# Editing an antibody Fv against LptA

The target is the lipopolysaccharide export system protein LptA, from unclassified Gammaproteobacteria: MMPFCKRSDFWLRSFSMAIAVCLIPSNGTALESDQSQPINIRADSGVIDDSAGKSTYQGNVSIDQGSLLITAELVEIYLEDRTPIRIVATGNREALAYYEQIPEPGDEPVIANAYEITYIIEEEKLILKGSAKISQLDYFFAGEEIQYDITKGVINANSKSRRGQVRMTISPRDDSDP

The starting Fv, with each chain numbered sequentially (H: marks heavy-chain residues, L: light-chain residues, and target residues have no prefix): VH: QVQLKQSDAELVKPGASVKISCKASGYTFTKYAMHWVKQKPEQGLDWIGYIDPSDGKTKYNEKFKDKVTLTADKSSSTASMHLNSLTSEDSAVYFCKRRHGRQEYWGQGTTLTVSS VL: DILMTQSHKFMSTSVGDRVSITCKASQDIMLPLAWYQQKPGRSPKVLIYSASRRITGVPDRFTGSGSGTDFTLTISNVQSEDLTDYFCQQYFNSPTTFGVGTKLELK

Predicted complex (target, then binder):
Amino acid sequence: MMPFCKRSDFWLRSFSMAIAVCLIPSNGTALESDQSQPINIRADSGVIDDSAGKSTYQGNVSIDQGSLLITAELVEIYLEDRTPIRIVATGNREALAYYEQIPEPGDEPVIANAYEITYIIEEEKLILKGSAKISQLDYFFAGEEIQYDITKGVINANSKSRRGQVRMTISPRDDSDP
Amino acid sequence: QVQLKQSDAELVKPGASVKISCKASGYTFTKYAMHWVKQKPEQGLDWIGYIDPSDGKTKYNEKFKDKVTLTADKSSSTASMHLNSLTSEDSAVYFCKRRHGRQEYWGQGTTLTVSS
Amino acid sequence: DILMTQSHKFMSTSVGDRVSITCKASQDIMLPLAWYQQKPGRSPKVLIYSASRRITGVPDRFTGSGSGTDFTLTISNVQSEDLTDYFCQQYFNSPTTFGVGTKLELK
């Protein structure tokens, strides 16, 4: 509530208490978050193009970072100032691109597949295009394009054709009365 | 240091009801769903469902929806599973478990024997 | 529900050997497949997730492979403590389901 790493509202507006704010982990999960873990990439081949800010990996590509796992036939990693900002994973007709992650330590794994999966790193958002499916134990969504906000757990799904449909299955919770 | 301690083995008669408890320690009880699993000899494991201790919401495997009721008591950090209308098919070892990332913490199991 | 089939209920092996335990899903589940070990009188312990990824602390002699419908847990250089039960689990769709298990025994 008090924004020590943000602008202070009270007596802290005029003076910095920043040391305690910047070093106070709310639940310790920040040190164990996927984004703080090493990124490991395996592929049959790869090309790094620093001038284009792009790395391309081809063939049996696998990326992991903590609980995050992405597999695909082709992966393109876009960088700004040598920092990855976007990962585009593309499958083929025999094998879709695959994503798996545990967003919060207590969550069930989120599983997704699509022809193309875009992971926008700073926004912590997935864009799934082409035969897209996403599930988490109790939830299943399918459509032509699905957007998933990893931190909020919000799914936006649509169909781009008149005959396409967004399909959703939610297992009802029992004893959910107040 | 995380520990899930389950109640003792139960021997009960057909038609009765039973409550199996799982007391959690070493972590914030309300931050993690508690799952329940049934294990019969030579039939493997069946996922029963979970309860979110923060709000009491549950999700059940359809197979157990009419057999099982899950509850959680925040004040004692205890999750409980109530089984009704017991038959010999309910004789099994029952486990509670929770997840933290890829790690799983399991209770020691509670053996339920339903015998006439 | 997705049926997970482990075709061998028992398998005999010797210390130092290499053994492979199989698991077949009734439909394509891609990669969300876990392997568990369970010693007698104990609760299950997860070894492998996402078909091939070891849980931290699991010895590298345990190797998972496969995707889609056919999955394998391979134990190289079998140790005496490995002679116990192994279960596969799919977590692709609800309800999550388990194989009935394969017990490794001393030959």

All structures and outcomes below come from a structural model and are plausible predictions, unverified by experiment.

1. The first edit is L:Y91N, in CDR-L3, where the tyrosine hydrogen-bonds to E100 and lies against E100, P109 and I111. Predicted affinity is far lower than for the starting design, which remains the running best. The variant cannot be placed reliably on the target. Asparagine is probably too short to supply both the hydrogen bond and the ring's nonpolar surface.

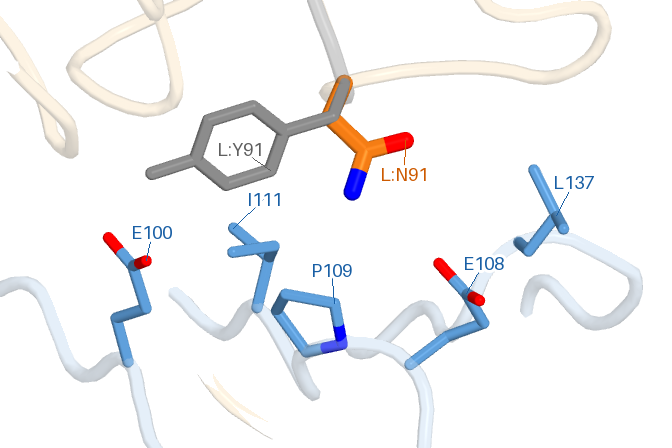
L:Y91N laid onto the earlier pose near E100, P109 and I111, with the old side chain gray, the new one orange and target residues blue. Throughout, dashed lines are the polar contacts of just the one model drawn; a bond that most other predictions lack is treated as absent in the text.

2. H:K31Y + H:H100M replaces a CDR-H1 lysine with no stable contact and a CDR-H3 histidine that rests on P105. The pair scores far below the running best and is dropped. Again the model finds no dependable pose. Losing the histidine's fit against P105 may matter, but the two edits cannot be separated.

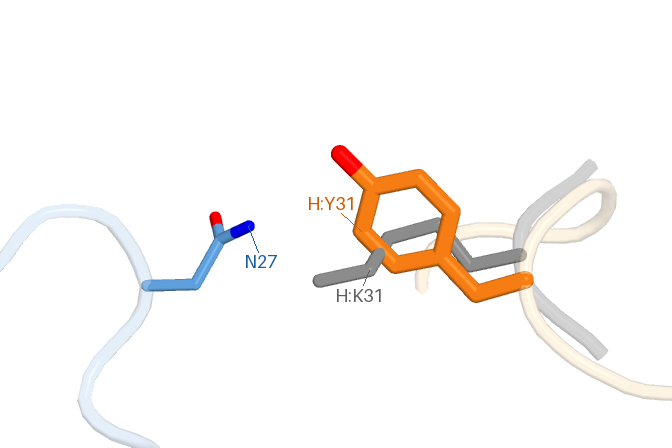
H:K31Y laid onto the earlier pose, with N27 of the target.

3. L:N93F alters a CDR-L3 asparagine that only grazes S135 and F140. The variant is predicted to bind more tightly and becomes the running best. The new ring meets F140, and neighbouring L:F92 gains contact with S135 and F140, although H:W47 and L:S94 no longer lie against L137. An aromatic side chain likely covers nonpolar surface that the small amide left unused.

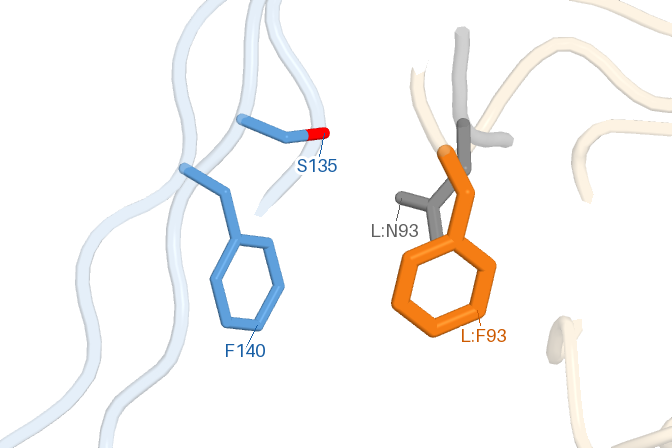
L:N93F with S135 and F140.

4. H:G101L adds a side chain to the CDR-H3 glycine whose backbone hydrogen-bonds to that of P105. The predicted effect is strongly negative, and the glycine stays. Leucine keeps the backbone bond and touches P105, but the pose shifts and H:R99 loses its packing against E108. The loop may need glycine's small size or backbone freedom to sit properly.

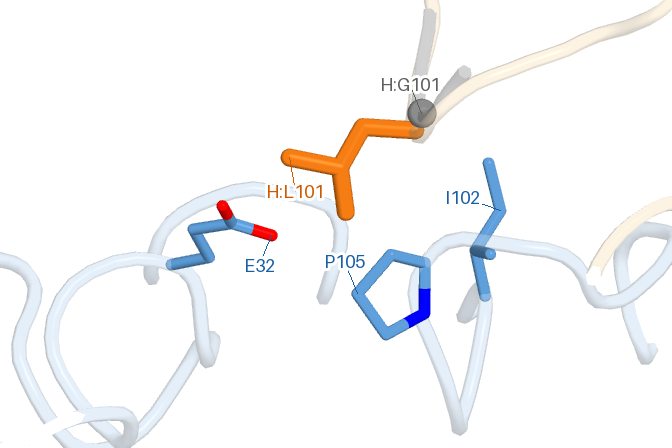
H:G101L with E32, I102 and P105.

5. H:K57D + H:G101N changes the same glycine along with a CDR-H2 lysine that has no lasting contact in the running best. Predicted affinity is much lower, so neither edit is kept. The aspartate finds no partner. Asparagine retains the bond to P105, yet the pose moves and H:R99 again packs less against E108. The resemblance to trial 4 points to the loss of glycine, though the charge reversal may contribute.

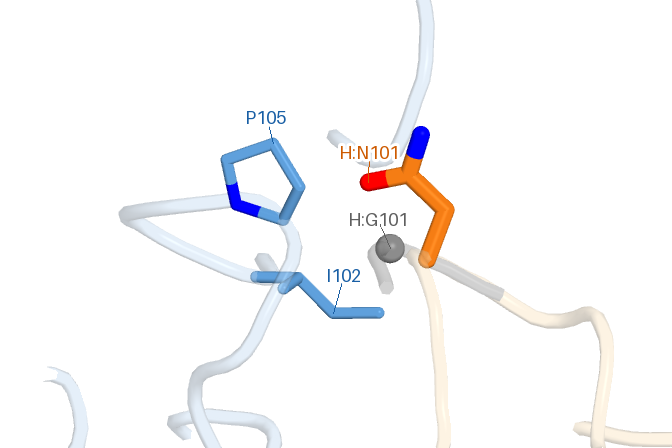
H:G101N with I102 and P105.

6. H:R99S replaces the CDR-H3 arginine that lies along E108 and forms a salt bridge with it. This design is predicted to bind far more weakly and is discarded. Serine merely brushes P105 and G106. The acidic E108 appears to need a partner with arginine's reach and positive charge.

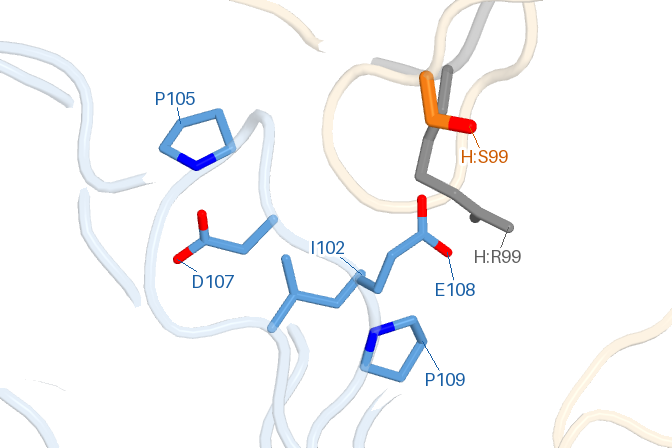
H:R99S with P105, D107, E108 and P109.

7. In H:R102Y + L:T96L, the CDR-H3 arginine forms a salt bridge with E100, bonds to the S67 backbone and touches I102, while the CDR-L3 threonine has no regular partner. The pair scores above the running best, and both edits are carried forward. Tyrosine hydrogen-bonds to E100 and rests against S67 and I102, and leucine reaches L137. In the shifted pose, L:S94 gains a backbone bond to L137 and L:R53 one to G66, while L:F92 loses some packing. Added nonpolar contact plausibly outweighs the lost salt bridge, but neither edit can be credited alone.

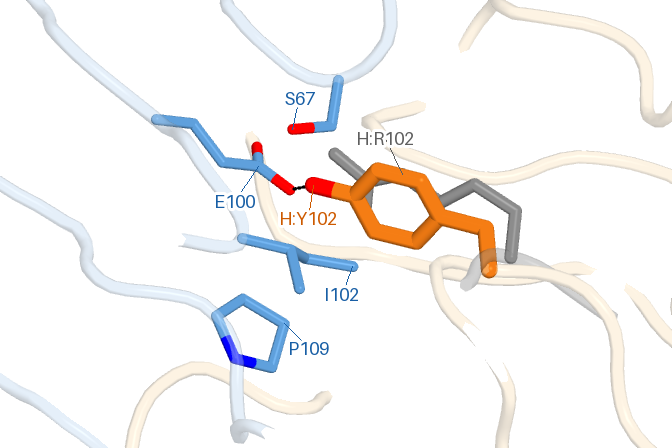
H:R102Y with S67, E100, I102 and P109.

8. L:Y91H + L:F93L changes the tyrosine that engages E100, P109 and I111, and the phenylalanine that now spans L137 to F140. Predicted affinity is lower, and both original rings stay. Histidine bonds to E108 in place of the tyrosine's contacts, and leucine only skims its patch. Together with trials 1 and 3, this suggests that both sites suit large aromatic residues, although their shares of the loss are unknown.

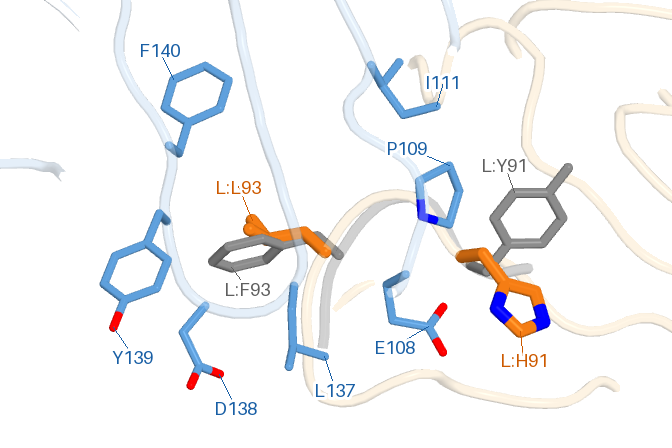
L:Y91H + L:F93L with E108, P109, I111 and L137 to F140.

9. H:K59Y + L:L31W replaces a CDR-H2 lysine that touches D138 and R173 and bonds to the P172 backbone, and a CDR-L1 leucine beside Y98. The predicted effect is negative, leaving the running best unchanged. Tryptophan keeps Y98 and adds a hydrogen bond to T71, but tyrosine retains only D138. The pose shifts, and L:S94 loses its bonds to L137 and D138. The gain at one edge seems not to repay the losses around these loop residues.

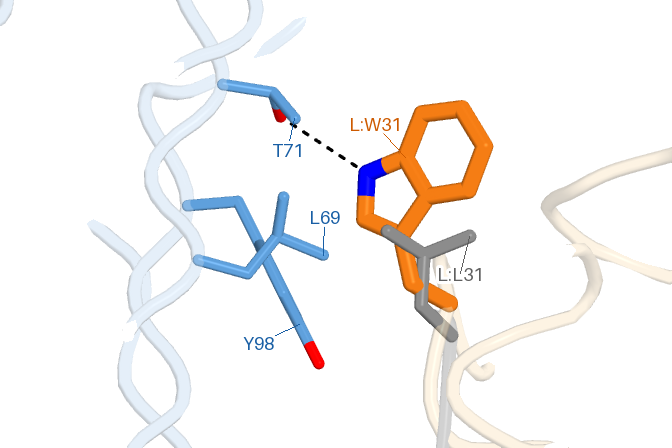
L:L31W with L69, T71 and Y98.

10. L:M30G removes the CDR-L1 side chain that lies against Y98 and N113. Predicted affinity is about the same, and the edit is not adopted. Glycine makes no persistent contact, while L:F92 regains F140. Either the methionine contributes little or this small rearrangement compensates for it.

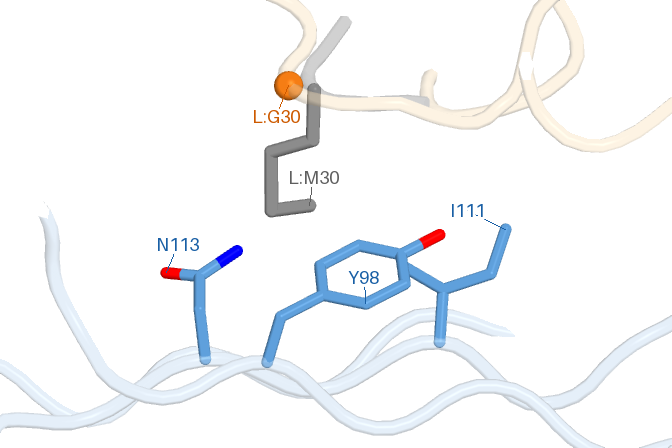
L:M30G with Y98, I111 and N113.

11. H:G101V + L:S94K alters the glycine bonded to P105 and the CDR-L3 serine that adjoins L137, pairs with its backbone and hydrogen-bonds to D138 and S171. The variant scores far below the running best and is set aside. Valine touches I102 but loses the P105 bond, and lysine only grazes S135 and L137. Both may be too bulky for these close backbone approaches, though the glycine change alone could explain the drop.

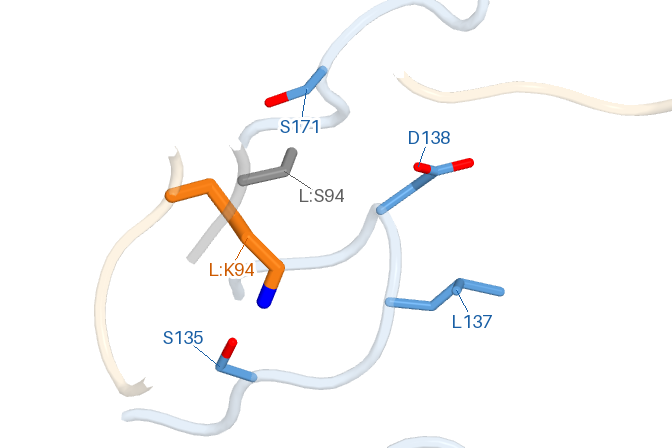
L:S94K with S135, L137, D138 and S171.

12. H:Y32K replaces a CDR-H1 tyrosine that covers P105 and G106. The predicted effect is roughly neutral, and the running best keeps its tyrosine. Lysine holds on to G106 alone, and L:S94 trades its hydrogen bond to D138 for simple contact. The ring's contact with P105 thus seems dispensable.

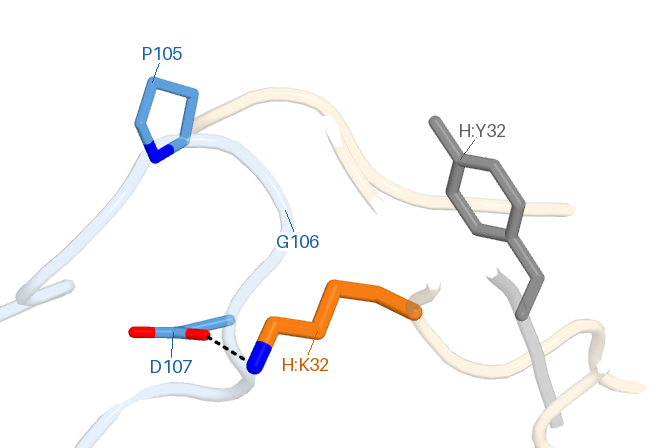
H:Y32K with P105, G106 and D107.

13. H:H35L + H:Y50W changes the CDR-H1 histidine bonded to E108 and the CDR-H2 tyrosine that bonds to D138 and touches L137 and R173. The design is predicted to bind much more weakly and is not retained. Leucine has no stable partner, and in an altered pose tryptophan contacts G106 instead. The salt bridge between H:R99 and E108 also disappears. Stripping E108 of both polar partners is a likely cause, though the larger ring may be what displaces the Fv.

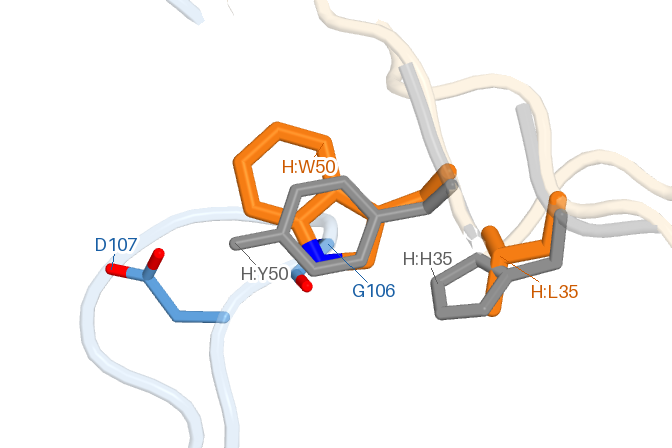
H:H35L + H:Y50W near G106 and D107, with the old binder laid onto the new pose.

14. L:P32A + L:S94A changes a CDR-L1 proline that touches Y98 and I111, and the serine bonded to L137, D138 and S171. Predicted affinity is higher, making this the running best. L:A32 keeps I111, while L:A94 preserves the backbone bond to L137 and sits against L137 and D138. H:K59 gains a salt bridge to D138 as H:Y50 loses its hydrogen bond there. The serine hydroxyl appears unnecessary, and small side chains may let the loops settle better, but neither edit is tested alone.

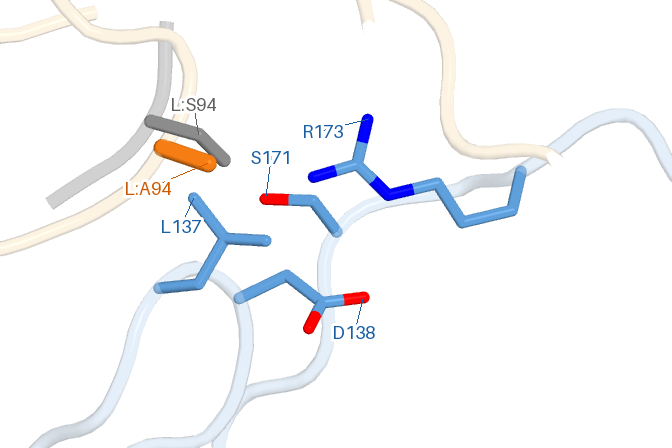
L:S94A with L137, D138, S171 and R173.

The best design overall carries H:R102Y + L:P32A + L:N93F + L:S94A + L:T96L. Its modelled interface is confident, and it is predicted to bind far more tightly than the start.

Its sequence is: VH: QVQLKQSDAELVKPGASVKISCKASGYTFTKYAMHWVKQKPEQGLDWIGYIDPSDGKTKYNEKFKDKVTLTADKSSSTASMHLNSLTSEDSAVYFCKRRHGYQEYWGQGTTLTVSS VL: DILMTQSHKFMSTSVGDRVSITCKASQDIMLALAWYQQKPGRSPKVLIYSASRRITGVPDRFTGSGSGTDFTLTISNVQSEDLTDYFCQQYFFAPLTFGVGTKLELK

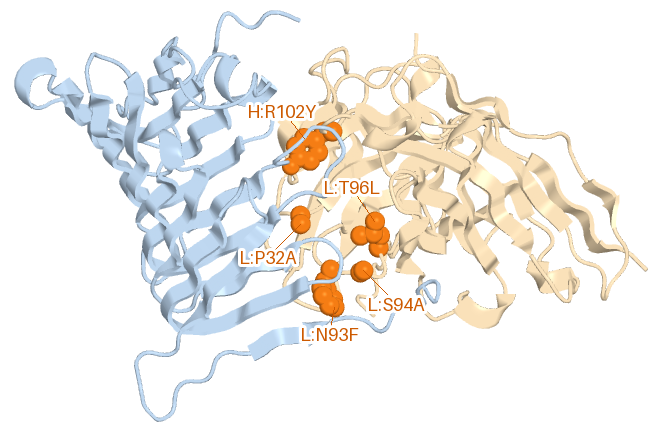
The final complex, with LptA pale blue, the Fv pale orange and side chains that differ from the start as orange spheres.

The predictions favor a binder that holds two regions of LptA. Around E100 to I111, they favor tyrosine at L:91, arginine at H:99 for E108 and glycine at H:101 against P105. With less certainty, since the evidence comes from paired edits, they favor histidine at H:35 and tyrosine at H:102.

Around S135 to F140, they favor an aromatic ring at L:93. Paired edits also support a small residue at L:94 that keeps the backbone bond to L137, leucine at L:96, and lysine at H:59 beside D138. L:30 and H:32 each tolerate the one substitution tried. The changes to avoid are adding a side chain at H:101, shrinking the rings at L:91 and L:93, and depriving E108 of its polar partners.